A phenylalanine on a loop of the target, an AMMECR1 domain-containing protein from Eubacteriales, lies where the binder's second and third helices both reach it.

Target sequence: MSEEIAKKAIIETKAQVSDLDYGRYEPTALMRESSRLLFRIPVFLSHPSRLNSVQQMFVDAIILQIREALLFPRTLPISEQYPETPLTNIRRMILSSYGMVSLNLRQREVAFIQNNLNQPLTGTIWEGSPFAQIEPAMAYQYGLPLLLIRETGVEQNGIWSFGIGPFLILEWDSTAPDPINSFFAKNDWKSIFQNWTGQVRNGYYIQTEPPFQYSCSKDFD

Starting binder, an 86-residue miniprotein: SKMKKRVEEIVNYLKSKGFVTSKQADLLLKMYDDMMYFKKDAYKYFKKNPDTSDEEKKLILKIIENHLMELLAYLIQLYEKGEANQ

A model of the two together, with the target as the first chain:
């Protein structure tokens, strides 16, 4: 009785999947990630490892935004399980991600002494991490959808220069009275974030799309 | 659901034949449950974001269906490998 029911289910299922090229999945690969996170599209969340309290609150809020959009944010400090060079680890993370959110946050306040013509310079600027240049540049070369966010006062140089690429760079005013909520309340946040998530999902689907279509809604009650 | 019962029947059969361990069977059933949990989260997302286009909703649901179809194909692979080793 139960063997006949199971064999009937196997025959029906085999007919349903006979044209698919999915039957080669390794069990170890499917079990490596938490299964709750396996079915969410991974994105690379690039930020410095050393954060002050306000910066940590902003990173936590960004993580929540990404998770609520049905995505899985991955970071390098958690992914440093490989004994390889930092650039190899960054490349590996990019190759397994379908988008990037890059946070260029204040790390050091710098006062310049002079330029290469020995003319004095004055004033101070904030510098971000060197990896805030490296990581989004590598992601751009690979073709990932990019969402760039710069903390106010950080120098607009390199990939963060105005107009340098086909992406908008959002500014986070960490000096505002309510710096977390004020950022996400901006009208442009929602539209830019939704556009980025759409690019992520389209890129994922194009790379993983089967050669034929089927509807999932009829098979799930 | 009909699909849940089908997955359970196949996984329990594979376990009863020794084609998978008890731990592997539990993991396969958990993977199905987590897919349905993700489907539930997708409907919550659609409710919170009513201006999501019909095309984007279909894309999200297709991604979930692809995962289900991959799981089903894997169950068949386990069955066929088990039968071939008999």
């Amino acid at each position: 009785m139960s063997e006949e029911i199971a064999k009937k289910a196997i025959i029906e299922t085999k007919a349903q999947v006979s044209d698919l090229d999915y039957g080669r999945y390794e069990p170890t690969a499917l079990m490596r990630e938490s299964s709750r996170l396996l079915f969410r599209i991974p994105v690379f969340l690039s930020h410095p490892s050393r954060l002050n309290s306000v910066q940590q609150m902003f990173v936590d809020a960004i993580i929540l935004q990404i998770r609520e959009a049905l995505l899985f944010p991955r970071t390098l400090p958690i992914s440093e399980q490989y004994p390889e060079t930092p650039l190899t680890n960054i490349r590996r993370m990019i190759l397994s991600s379908y988008g990037m959110v890059s946070l260029n946050l204040r790390q050091r306040e710098v006062a310049f002494i002079q330029n290469n013509l020995n003319q004095p310079l004055t004033g101070t600027i904030w510098e971000g991490s060197p990896f805030a240049q490296i990581e989004p540049a590598m992601a751009y070369q690979y073709g990932l959808p990019l969402l760039l966010i710069r903390e106010t006062g950080v120098e607009q140089n390199g990939i963060w220069s105005f107009g340098i690429g086909p992406f908008l760079i959002l500014e986070w005013d960490s000096t505002a009275p309510d710096p977390i909520n004020s950022f996400f309340a901006k009208n442009d946040w929602k539209s830019i974030f939704q556009n980025w998530t759409g690019q992520v999902r389209n890129g994922y689907y194009i790379q993983t799309e089967p050669p034929f279509q089927y509807s999932c809604s009829k098979d799930f009650d | 659901s009909k699909m849940k019962k089908r997955v359970e029947e196949i996984v329990n059969y594979l376990k009863s034949k020794g084609f998978v361990t008890s731990k592997q069977a539990d993991l396969l059933l958990k993977m199905y449950d987590d897919m349905m949990y993700f489907k539930k989260d997708a409907y919550k997302y659609f409710k919170k974001n009513p201006d999501t286009s019909d095309e984007e909703k279909k894309l999200i649901l297709k991604i979930i269906e692809n995962h289900l179809m991959e799981l089903l194909a894997y169950l068949i692979q386990l069955y066929e490998k088990g039968e071939a080793n008999q």

That phenylalanine is F39. The binder's second helix also meets target R40 and L70, its third runs past target R201 and Y205, and its first lies against the target's N-terminal helix. Every structure and binding outcome here comes from computation, and none from experiment.

## Trial 1: Y13F

Y13F removes the hydroxyl from a first-helix tyrosine that rests on target E3, A6, K7 and I10. Placed in the starting design, it seems inconsequential for predicted binding and is not kept. Phenylalanine touches the same residues, which suggests that the ring does the packing.

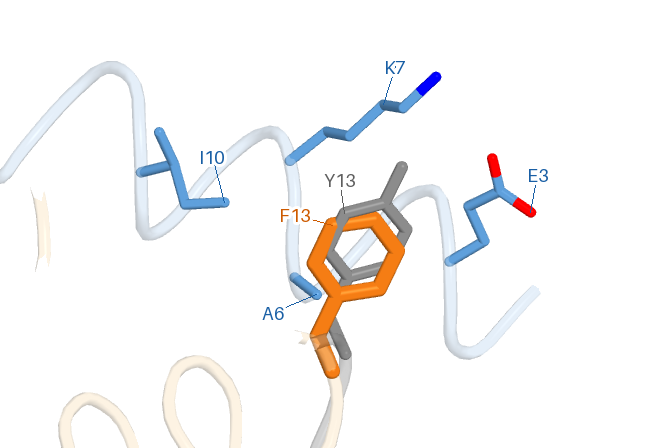
Y13F beside target E3, A6, K7 and I10, with the old side chain gray, the new one orange and target residues blue. These views use one predicted model apiece and draw its polar contacts as dashes; only those that persist from model to model count as bonds in the text.

## Trial 2: N66L

Binder N66, in the third helix, touches target P210 and hydrogen-bonds to Y214. The N66L variant is predicted to bind about as strongly as the start, which stays in place. Leucine gives up both contacts for one with target T208, possibly an even trade.

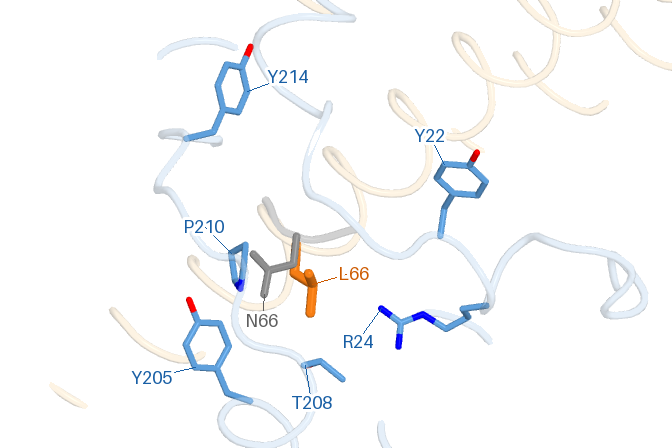
N66L with target Y205, T208, P210 and Y214.

## Trial 3: M35I

Binder M35, in the second helix, lies against target F39. With M35I, the binder's modelled hold tightens greatly, and the substitution is carried forward. Isoleucine still meets F39, while binder K48 gains a salt bridge to target E68 and binder E65 a hydrogen bond to the backbone of target S217. The shorter, stiffer side chain may seat the helices better.

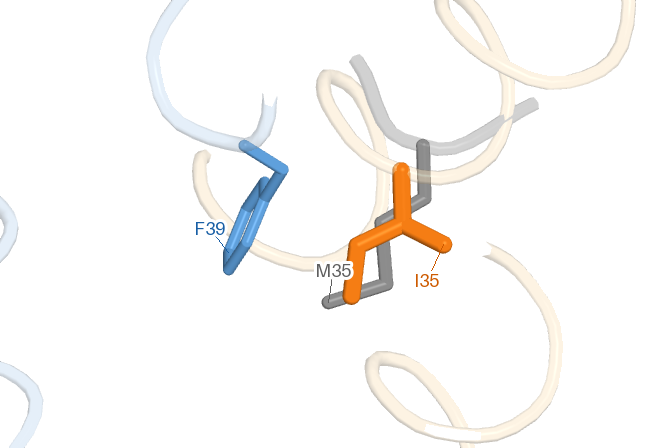
M35I beside target F39.

## Trial 4: H67S

H67S shortens a third-helix histidine that presses on target F39 and hydrogen-bonds to its backbone and to target Y204. The binder ends up binding far worse in the prediction, so H67 stays. Serine still touches F39 but makes neither hydrogen bond, probably for lack of reach.

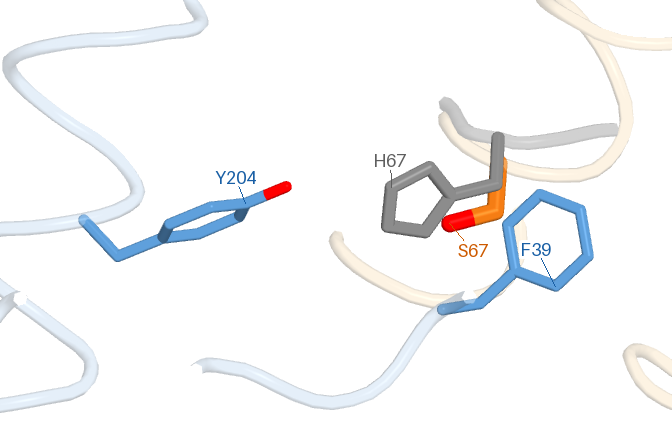
H67S with target F39 and Y204.

## Trial 5: I76V

I76V trims a third-helix side chain that contacts target I10, T13 and K14. In the best design so far, it appears to make little difference to predicted binding and is set aside. Valine keeps T13 and K14, so this position's contact with target I10 seems dispensable.

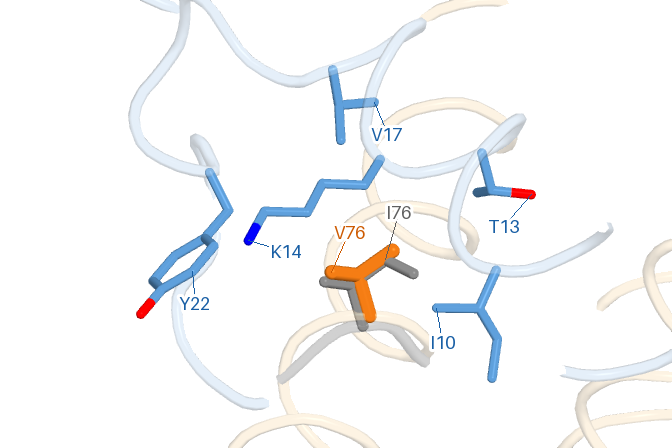
I76V near target I10, T13 and K14.

## Trial 6: L27M

Binder L27, in the second helix, leans on target M31. The L27M variant is computed to bind about as strongly as the best design so far and is not retained. Methionine meets the same residue, and either hydrophobic side chain apparently serves.

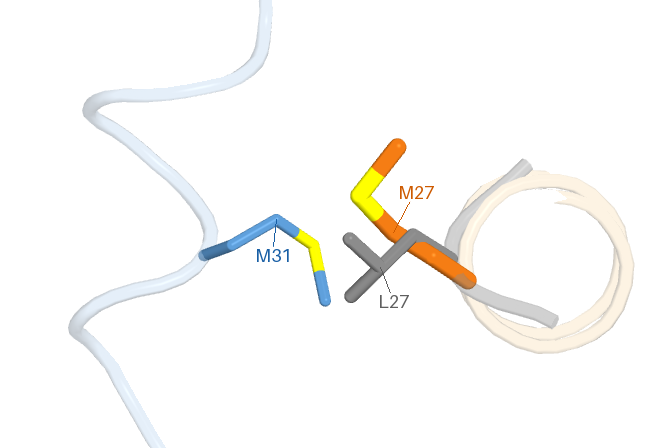
L27M beside target M31.

## Trial 7: N66L

N66L now enters the design carrying M35I, where the asparagine sits against target P210 and Y214. The predicted hold loosens, and N66 stays. Leucine touches target T208 and P210 but leaves Y214. It also left Y214 in trial 2 at no apparent cost, so that loss alone does not explain the result; the effect seems to depend on the rest of the binder.

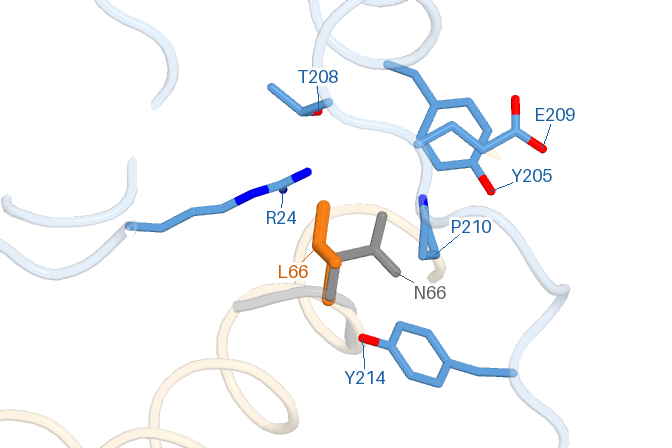
N66L among target T208, E209, P210 and Y214.

## Trial 8: A73W

A73W enlarges a third-helix alanine that contacts target V17, L20 and Y22. The binder is expected to end up binding worse, and alanine is retained. Tryptophan keeps those partners and adds target Y25, but binder E65 and M69 lose their respective contacts with target S217 and C216. The bulky ring may nudge the helix away from that loop.

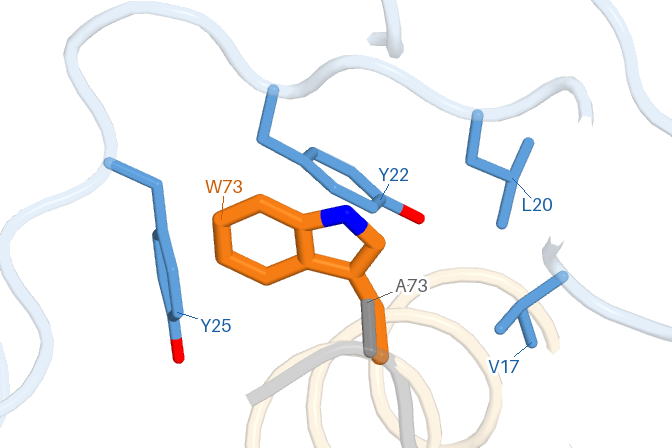
A73W with target V17, L20, Y22 and Y25.

## Trial 9: H67A

H67A removes the binder imidazole that links the backbone of target F39 to target Y204. The substitution seems highly unfavorable to predicted binding and is dropped. Alanine makes no lasting contact with the target. Since a small polar residue and a small nonpolar one both fall well short, histidine's combination of reach and hydrogen bonding probably matters.

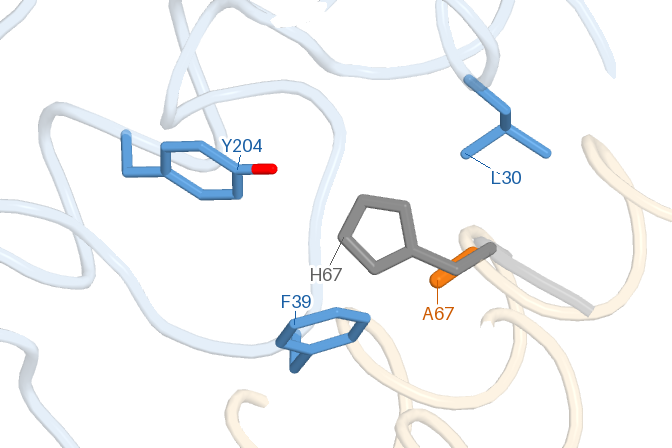
H67A near target L30, F39 and Y204.

## Trial 10: E9D

Binder E9, in the first helix, rests against target I5. The E9D variant is modelled as binding about as strongly as the best design so far and is not adopted. The shorter aspartate only grazes target I5 and A6, suggesting that close packing here adds little.

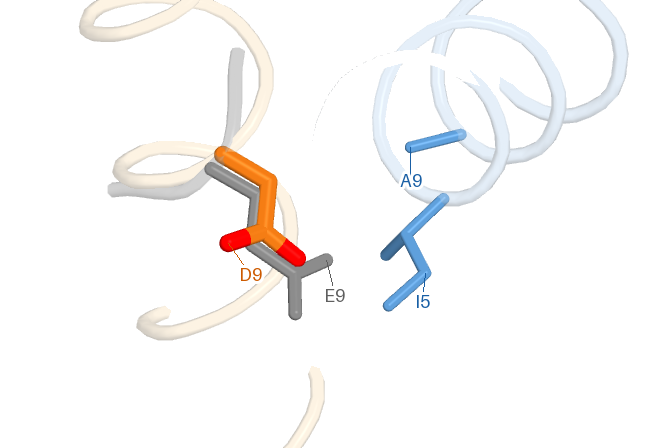
E9D beside target I5 and A9.

## Trial 11: Y37K

Binder Y37, in the second helix, lies against target R36. With Y37K, the computed hold tightens greatly, and the substitution joins M35I. Lysine merely brushes target R40, so its own contacts do not explain the gain. Elsewhere, binder M31 picks up target S35, and binder L71 replaces L27 against target M31. Removing the ring may let the helices settle differently.

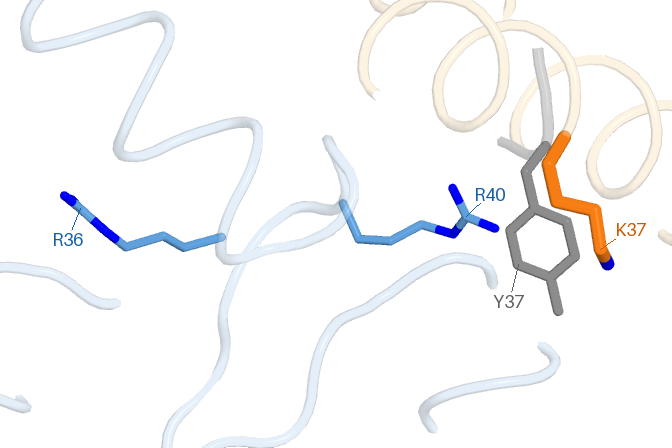
Y37K with target R36 and R40.

## Trial 12: E70K

E70K reverses the charge of a third-helix glutamate that touches and hydrogen-bonds to target Y25. Predicted binding ends up about where it was, and E70 stays. Lysine instead contacts target Y22 and forms a salt bridge with target E209, so one set of partners may compensate for the other.

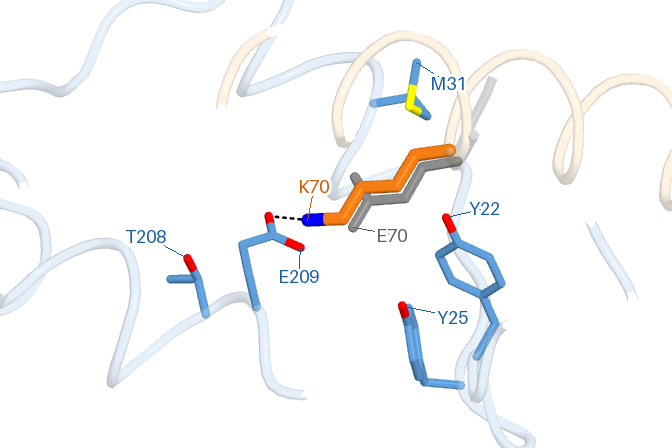
E70K near target Y22, Y25 and E209.

## Trial 13: Q77Y

Q77Y replaces a third-helix glutamine that meets target Y22 and P27. In the best design so far, it seems favorable to predicted binding and is carried forward. Tyrosine keeps only P27, while binder R6 gains a hydrogen bond to target T13 and binder Y45 loses one to target R201. Aromatic rings often stack well on proline, which may account for the improvement.

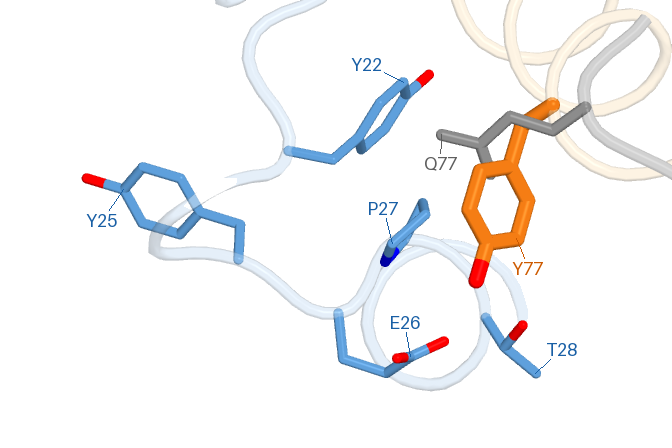
Q77Y with target Y22, E26 and P27.

## Trial 14: F38Y

Binder F38, in the second helix, nestles among target F39, R40 and L70. The F38Y variant is predicted to bind about as strongly as the best design so far and is not kept. Tyrosine has the same partners, so there appears to be room for a hydroxyl but little use for it.

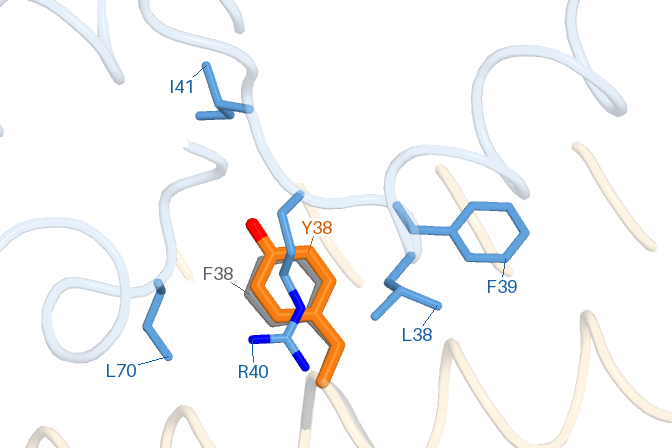
F38Y among target F39, R40 and L70.

## Trial 15: K30G

Binder K30, in the second helix, makes only glancing contact with target L38. With K30G, the modelled hold is essentially unchanged, and lysine stays. Glycine has no consistent target contact, suggesting that this side chain contributes little to the interface.

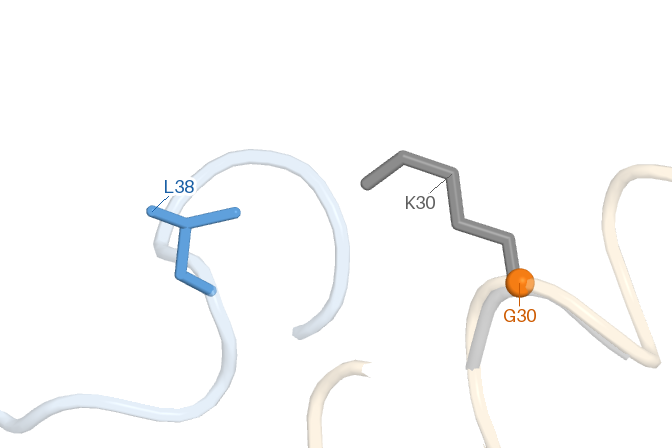
K30G beside target L38.

## Trial 16: E80Y

E80Y replaces a glutamate, late in the third helix, that forms a salt bridge with target K14. The binder is expected to end up binding about as well as before, so E80 remains. Tyrosine hydrogen-bonds to K14 and lies against it and target Y22, plausibly offsetting the lost charge pair.

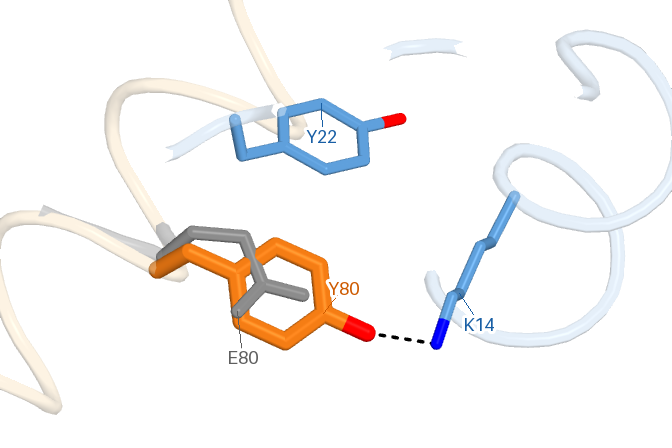
E80Y with target K14 and Y22.

## Trial 17: L72H

L72H puts a polar ring in place of a third-helix leucine that touches target T13. It seems inconsequential for computed binding and is left out. Histidine also meets T13, though binder R6 loses its hydrogen bond to that residue. The partly polar threonine may accept either neighbor.

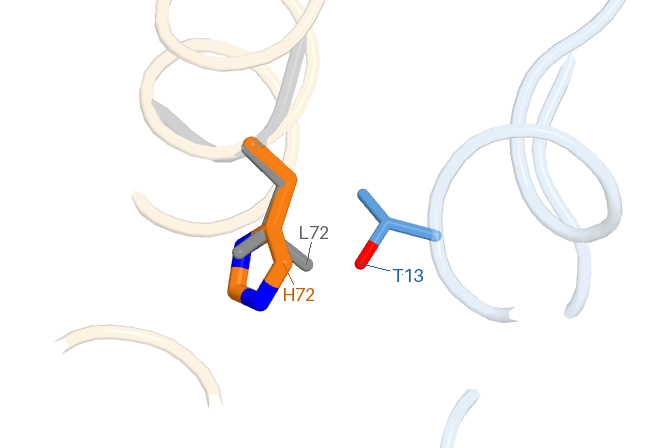
L72H beside target T13.

## Trial 18: E56L

Binder E56, early in the third helix, forms a salt bridge with target R201. The E56L variant is predicted to bind far less strongly than the best design so far and is rejected. It cannot be placed reliably on the target, so its contacts are unknown. Leucine cannot pair with arginine's charge, which makes the missing salt bridge a likely cause.

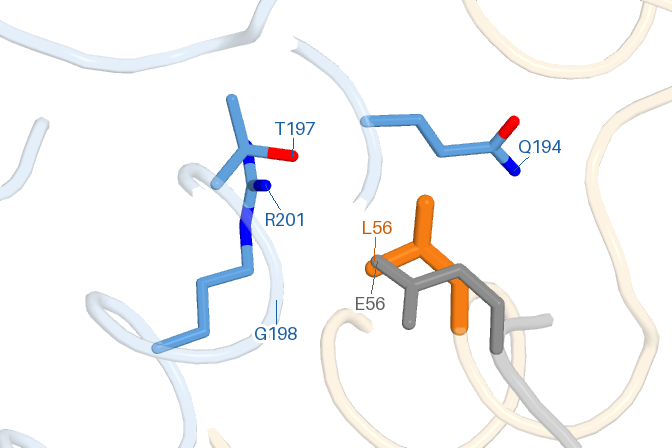
E56L near target Q194, T197, G198 and R201.

## The design and its target

The best design overall carries M35I, Y37K and Q77Y, and is predicted to bind far better than the start, with a confidently modelled interface.

Final sequence: SKMKKRVEEIVNYLKSKGFVTSKQADLLLKMYDDIMKFKKDAYKYFKKNPDTSDEEKKLILKIIENHLMELLAYLIYLYEKGEANQ

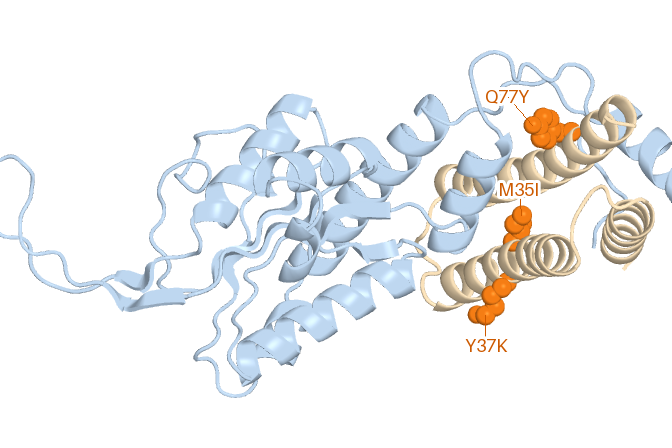
The whole final complex, with the target pale blue, the binder pale orange and the side chains that differ from the start as orange spheres.

The predictions favor keeping the binder's polar anchors: histidine at 67, reaching the backbone of target F39 and the side chain of Y204, and glutamate at 56, paired with target R201. They prefer isoleucine to methionine at 35 against target F39, lysine to tyrosine at 37, and tyrosine to glutamine at 77 against target P27. Either phenylalanine or tyrosine serves at binder positions 13 and 38. Binder L59, I60 and I63 supply hydrophobic packing around target R201 and Y205, although no trial tests them.

Binder positions 9, 27, 30, 70, 72, 76 and 80 each tolerate the substitution tried there without a predicted gain. What the predictions disfavor is a small side chain at 67, leucine in place of the acid at 56, tryptophan's bulk at 73 and, once I35 is present, leucine in place of the asparagine at 66.